# Editing a minibinder against an Actinomycetes 2'-5' RNA ligase

Target, 2'-5' RNA ligase: MTADASASFVSGQTALVVPVPEAEPAVRAWRDRFDPAARAGVPAHVTVLFPFLPEPLVDAGTRAALDEIFGSHPSFDVRFEDCGRFPGLLYLAPAPDAPFRRLTEAVVARWPEAPPYGGKYEPHPHLTVAQSHDDTLLDEAEADIRTGLPFSARVSKVDLVAYTGTDWQHRTSFALR

Starting minibinder, 63 residues: MSEKEKFKQAALKVLEELLKTLSEDEAEEVKYIFKVALKIAKSIEEFLKALPEYKDAFKRILQ

Predicted starting complex, target first:
Amino acid sequence: MTADASASFVSGQTALVVPVPEAEPAVRAWRDRFDPAARAGVPAHVTVLFPFLPEPLVDAGTRAALDEIFGSHPSFDVRFEDCGRFPGLLYLAPAPDAPFRRLTEAVVARWPEAPPYGGKYEPHPHLTVAQSHDDTLLDEAEADIRTGLPFSARVSKVDLVAYTGTDWQHRTSFALR
Amino acid sequence: MSEKEKFKQAALKVLEELLKTLSEDEAEEVKYIFKVALKIAKSIEEFLKALPEYKDAFKRILQ
Repeated sequence: MTADASASFVSGQTALVVPVPEAEPAVRAWRDRFDPAARAGVPAHVTVLFPFLPEPLVDAGTRAALDEIFGSHPSFDVRFEDCGRFPGLLYLAPAPDAPFRRLTEAVVARWPEAPPYGGKYEPHPHLTVAQSHDDTLLDEAEADIRTGLPFSARVSKVDLVAYTGTDWQHRTSFALR
Repeated sequence: MSEKEKFKQAALKVLEELLKTLSEDEAEEVKYIFKVALKIAKSIEEFLKALPEYKDAFKRILQ
């Protein structure tokens, strides 16, 4: 879940995220300092979709639909063995990434109104480690992170989280098959 | 004018009036909620079923 220093989260935003607790030993210290999502309370994760629907619109029917969608997708294993970059952002790359892309595509197909730019959305699954305009800092983070690679994770659920105006809080977990 | 267009115009009128009394942060939240809700709901009834907290505002402003 990506937000730059000039953008704030808006109360009532929601996100669908895959938690990756296996990443925490390698990434927690960097994320706490340099990832706005971590400072706002989101544990290490791969984002399925942000933004999703505003929280007041996530009713019981929406939760039931999410439960059916995610329950039709198998749990899967993923390996993190390499880093990647967007401008100003260091991330860990999951392999394979196709299962994450399928989760995003399924949600967007059902709620095409959720993404800000319509139904054409090309997901790029990643686990954010640090955001900084200082490339030297990102190089330092990457060197440190690589001492904890590779590691594997089991993806068995997607979490709905909501922004309260001060932090992100867990709402619902949806099991994969 | 179609029923969907009448609904959208009514909802935007309510939004405009609400924004006159909201703080900047509240205004951003309400704009976000209405933006998405207007893509999903096809009538005032559907809108207010999903967002019952706006029922009194719709009644007051559209009368």

The site centred on a nonpolar stretch of the target that included Phe52, Pro54, Pro56 and Leu57, with polar Ser11, Gln13 and Glu113 nearby. From the binder's second helix, Glu29 touched target Ser11, while Tyr32 lay against Gln13 and Pro54 and hydrogen-bonded to the Phe52 backbone. Binder Val36 met target Pro54 and Leu57, and binder Lys39 and Ile40 met Glu113. In a binder loop, Leu51 rested on target Pro56 and Leu57.

All structures and binding effects here were computed, and would take experiments to confirm. Each variant was built on and compared with the incumbent, the best design up to that point.

## E29F

With E29F on the binder, predicted affinity decreased relative to the starting design. An aromatic ring replaced the carboxylate beside target Ser11, and no reliable bound arrangement emerged. Added nonpolar surface here was apparently insufficient by itself.

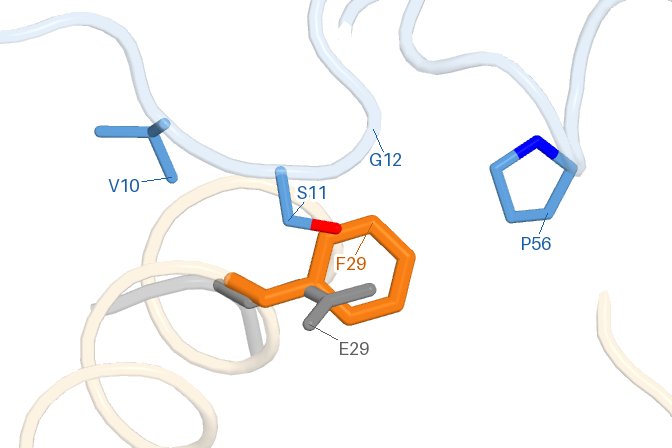
E29F beside target Val10, Ser11, Gly12 and Pro56, with the old side chain gray, the new one orange and target residues blue. Throughout, dashed lines are the polar contacts of just the one model drawn; the text goes by what most predictions agree on, which may be fewer bonds.

## T21I, E29F and Y32F

T21I, E29F and Y32F appeared to impair modelled binding. Binder Thr21, in the first helix, had made no consistent target contact, while Y32F removed the hydroxyl suited to bonding with the target's Phe52 backbone. The variant's placement was uncertain, so any compensating contacts could not be judged.

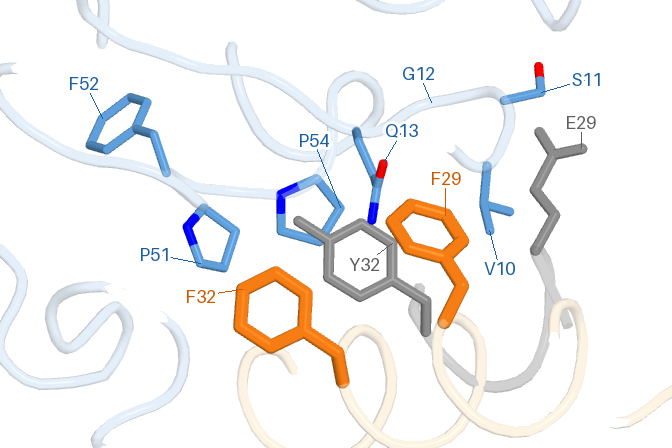
Y32F and E29F near target Ser11, Gln13, Phe52 and Pro54.

## E29D, I33V and A50R

Relative to the incumbent, E29D, I33V and A50R weakened the predicted association. Aspartate shortened the side chain reaching target Ser11. Binder Ile33 and third-helix Ala50 had only grazed the nonpolar patch around target Pro56. With no dependable complex, the effects of shortening side chains and adding charge could not be separated.

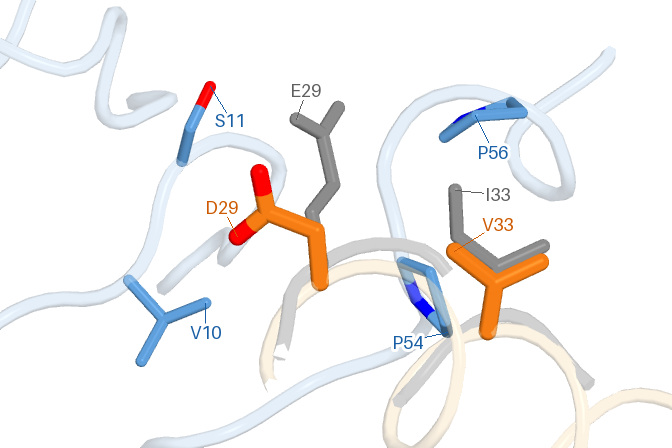
E29D and I33V with target Val10, Ser11, Pro54 and Pro56.

## E29H, I33M and L51R

With E29H, I33M and L51R, computed affinity fell below the incumbent's. The binder found no clear position. Placing charged arginine where leucine had covered target Pro56 and Leu57 was a plausible cost, though either helix edit could have contributed.

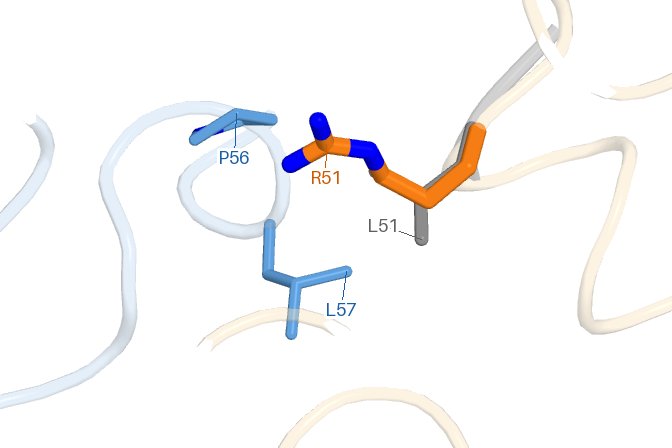
L51R superimposed on the incumbent's pose, beside target Pro56 and Leu57.

## I33V, I40R and K59E

I33V, I40R and K59E appeared to reduce predicted binding. Arginine could in principle have paired with target Glu113, which binder Ile40 had touched, but no trustworthy complex supported this. Binder Lys59, in the fourth helix, had had no stable target contact to lose.

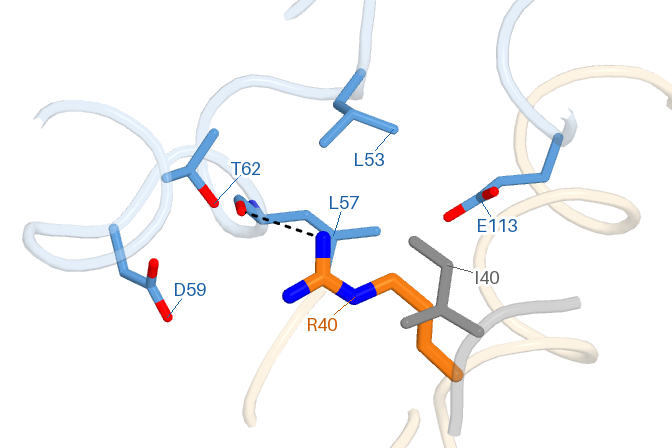
I40R near target Leu53, Leu57 and Glu113.

## L51F

Relative to the incumbent, L51F weakened the modelled association. Leucine had fitted against target Pro56 and Leu57, whereas phenylalanine left the binding geometry unresolved. Both are hydrophobic, so size or shape probably mattered.

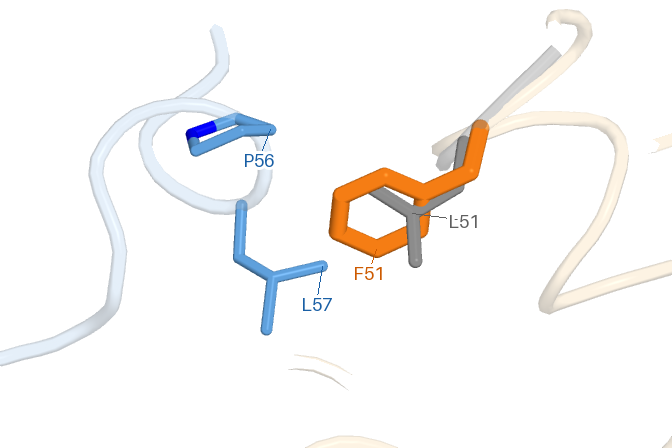
L51F overlaid on the incumbent's pose, with target Pro56 and Leu57.

## Y32D

The Y32D variant had lower predicted affinity than the incumbent. It gave up the ring lying on target Gln13 and Pro54, and could not be placed with confidence. A short, charged side chain was probably a poor cover for proline and unable to preserve the bond to target Phe52.

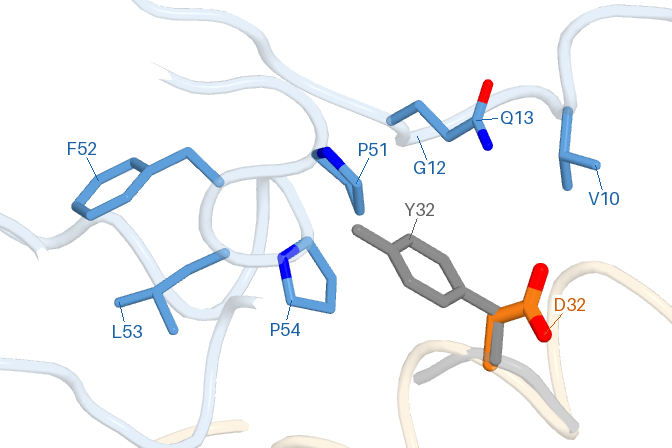
Y32D laid onto the incumbent's pose, near target Gln13, Phe52 and Pro54.

## E28Q, Y32N and I33V

E28Q, Y32N and I33V appeared to impair computed binding. Binder Glu28 and Ile33 had only brushed the target, so losing the Tyr32 ring from target Gln13 and Pro54 seemed the likeliest cause. No well-defined complex was available to check that inference.

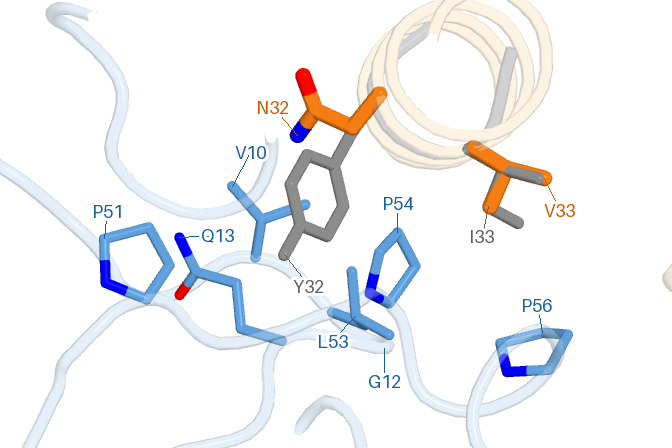
Y32N and I33V on the incumbent's pose, near target Gln13, Pro54 and Pro56.

## E29D, I40L and L51A

Compared with the incumbent, E29D, I40L and L51A loosened the predicted association. The edits altered side chains touching target Ser11, Glu113 and the Pro56–Leu57 pair, respectively, and the docking became uncertain. Alanine may have been too small to cover that pair, but it was not tested alone.

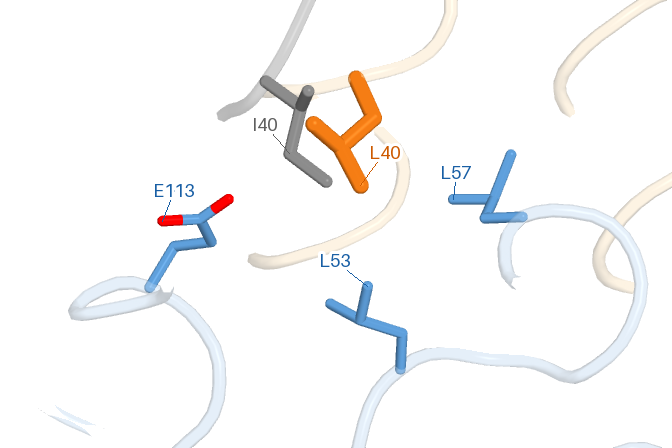
I40L with target Leu53, Leu57 and Glu113.

## I40R

With I40R alone, predicted affinity decreased relative to the incumbent. Isoleucine's contact with target Glu113 gave way to an ill-defined complex. Offering an opposite charge was evidently not enough, perhaps because the neighbouring target surface was nonpolar.

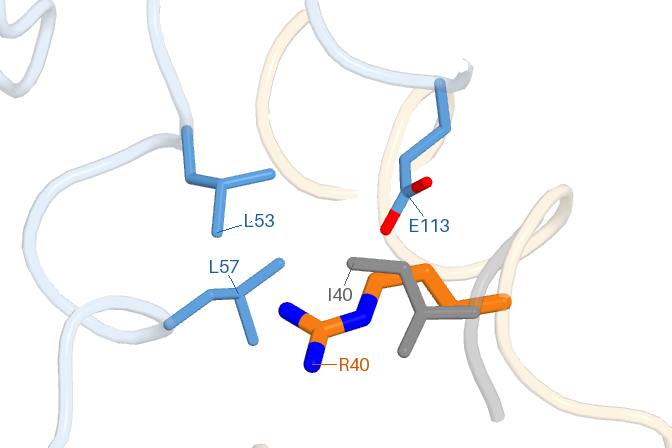
I40R beside target Leu53, Leu57 and Glu113.

## E28W, E29I and V36Y

E28W, E29I and V36Y appeared to hinder modelled binding. Two binder glutamates near target Val10 and Ser11 became hydrophobic, and tyrosine replaced the compact valine against target Pro54 and Leu57. Crowding at binder position 36 was possible, but the new contacts were too uncertain to tell.

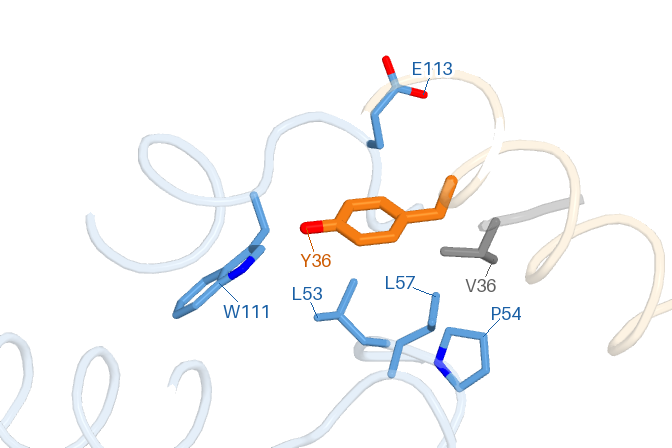
V36Y among target Leu53, Pro54, Leu57, Trp111 and Glu113.

## E28N, E29R and L51I

Relative to the incumbent, E28N, E29R and L51I left the predicted association about the same. Binder Asn28 still only skimmed target Val10, while Arg29 kept the contact with target Ser11 and added a hydrogen bond to it. Binder Ile51 had no lasting hold on the target, and target Leu57 lost binder Val36 but gained Ala50. Gains and losses may have cancelled, and the starting design remained the incumbent.

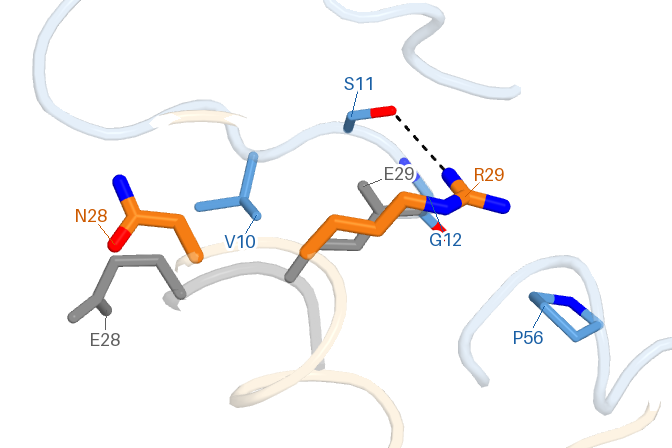
E29R and E28N near target Val10, Ser11 and Gly12.

## L51W

The L51W variant had lower computed affinity than the incumbent. No convincing arrangement replaced leucine's fit on target Pro56 and Leu57. Together with L51F, this suggested that the loop position did not readily accommodate an aromatic ring.

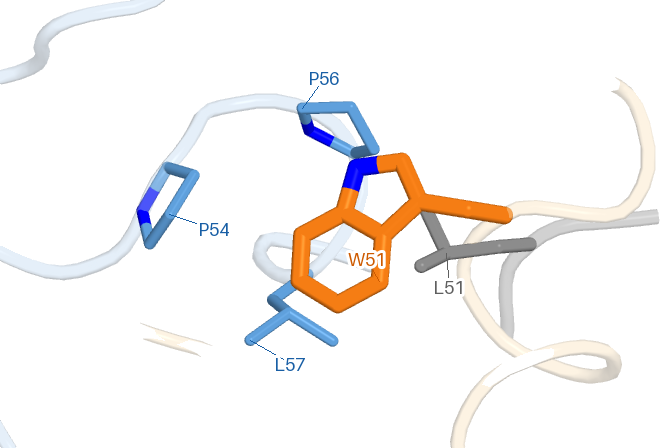
L51W with target Pro54, Pro56 and Leu57.

## E29F, Y32F and I40Y

E29F, Y32F and I40Y appeared to improve predicted binding greatly, and all three were carried forward in the new incumbent. Where glutamate had touched target Ser11, binder Phe29 spread across Val10, Gly12, Gln13 and Pro54. Binder Phe32 gave up tyrosine's hydrogen bond and nestled among target Pro51, Phe52, Leu53, Pro54 and Ala114. Binder Tyr40 kept the contact with target Glu113 and added a hydrogen bond to it. Elsewhere, binder Asp25 gained a hydrogen bond to target Ser8, and binder Lys35 and Val36 gained contacts with target Glu113 and Leu53, respectively.

The phenylalanines probably buried the nonpolar surface around target Pro54, while tyrosine offered a hydroxyl to the glutamate. Both phenylalanines had fared worse alongside T21I and without I40Y, which suggested that the edits cooperated, although no variant isolated Tyr40's share.

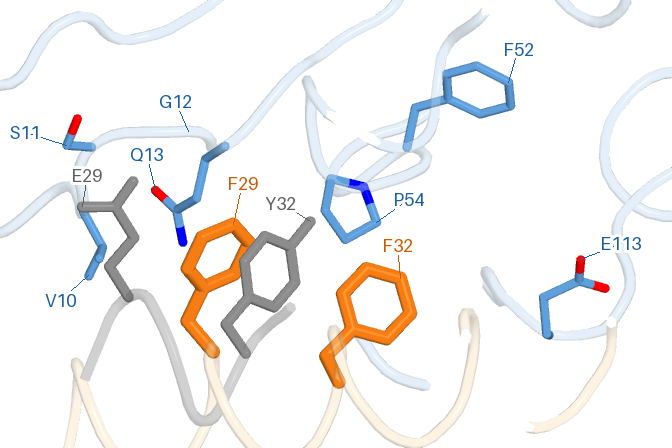
Y32F and E29F with target Val10, Gly12, Gln13, Phe52 and Pro54.

## F29A, F32Y and K39R

Relative to the new incumbent, F29A, F32Y and K39R greatly weakened the predicted association. Alanine removed the ring spanning target Val10 and Pro54, tyrosine returned a hydroxyl to largely nonpolar surroundings, and arginine replaced the lysine salt-bridged to target Glu113. The complex was no longer well defined, and any of the three could have contributed.

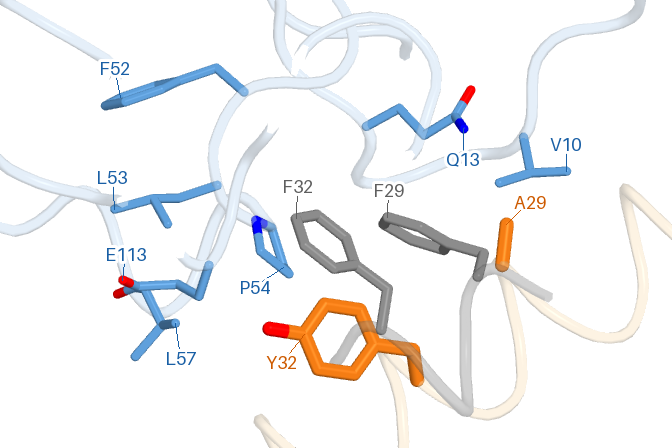
F32Y and F29A near target Val10, Gln13, Phe52 and Pro54.

## F29Q, F32M and A37W

With F29Q, F32M and A37W, modelled affinity fell far below the incumbent's. Flexible side chains replaced both rings around target Pro54, and tryptophan added bulk where alanine had scarcely reached target Leu57. Lost packing or crowding could explain why no credible binding mode remained.

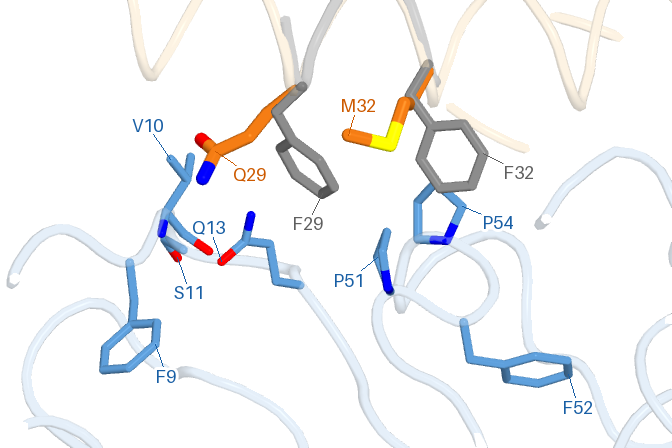
F29Q and F32M superimposed on the incumbent's pose, near target Val10, Gln13, Phe52 and Pro54.

## I33V

I33V appeared to improve computed binding and was carried forward. Both isoleucine and valine rested against target Pro54, so the contacts did not explain the gain. The smaller side chain may have fitted better beside the binder's phenylalanines. Its earlier appearances had all been mixed with other edits on the starting design, and had revealed little about its own effect.

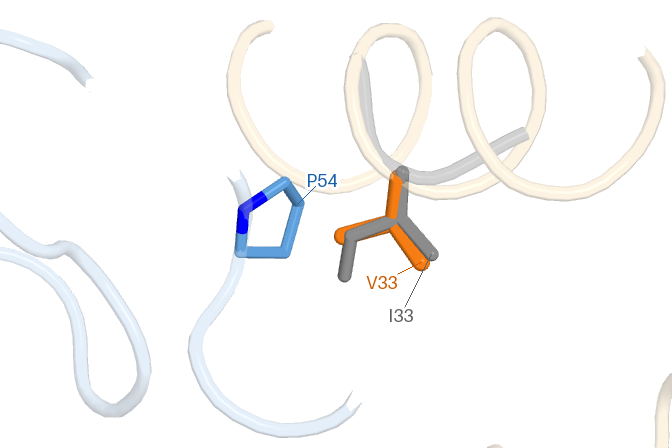
I33V beside target Pro54.

## Q9E, F29N and Y40R

Relative to the incumbent, Q9E, F29N and Y40R sharply weakened the predicted association. Binder Gln9, in the first helix, had made no regular target contact. The likelier costs were losing the Phe29 ring from the target's Val10–Pro54 surface and the Tyr40 bond to target Glu113, though the variant's own contacts could not be established.

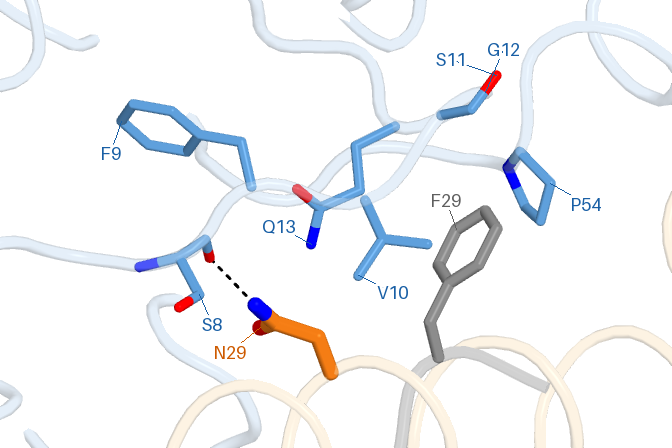
F29N near target Val10, Gly12, Gln13 and Pro54.

## The design with E29F, Y32F, I33V and I40Y

The best design overall carried these four edits and was predicted to bind far better than the start, with a confidently modelled interface.

Final sequence: MSEKEKFKQAALKVLEELLKTLSEDEAEFVKFVFKVALKYAKSIEEFLKALPEYKDAFKRILQ

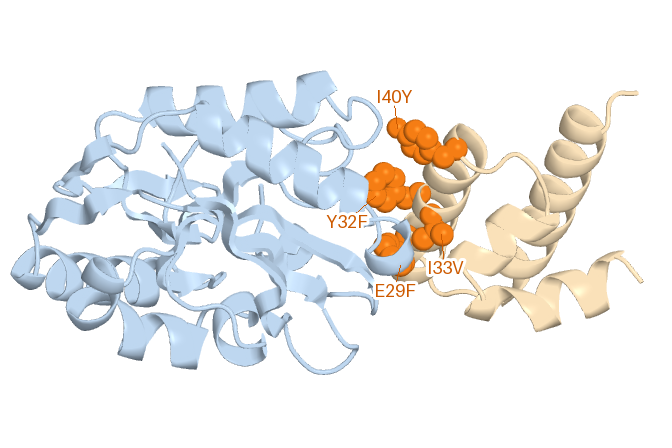
The whole final complex, with the target pale blue, the binder pale orange and side chains that differ from the start as orange spheres.

The predictions favored a helix presenting a nonpolar face to target Pro54 and its neighbours. That meant phenylalanines at binder positions 29 and 32, in combination with a tyrosine at 40 that hydrogen-bonded to target Glu113. Compact valines at 33 and 36 completed the face, and binder Leu51 covered target Pro56 and Leu57.

Polar contacts lined this core, although none was tested alone. Binder Asp25 hydrogen-bonded to target Ser8, and binder Lys35 to the backbone of target Glu113. Binder Glu28 and Lys39 formed salt bridges with target Lys120 and Glu113, respectively.

Single edits to the starting design argued against aspartate at 32, arginine at 40 and aromatic rings at 51. Combined edits argued less directly against bulk at 36 or 37, and against trading an established Phe29 for a small or polar residue. Above all, the predictions favored the rings at 29, 32 and 40 as a set, since Phe29 introduced alone had lowered predicted binding.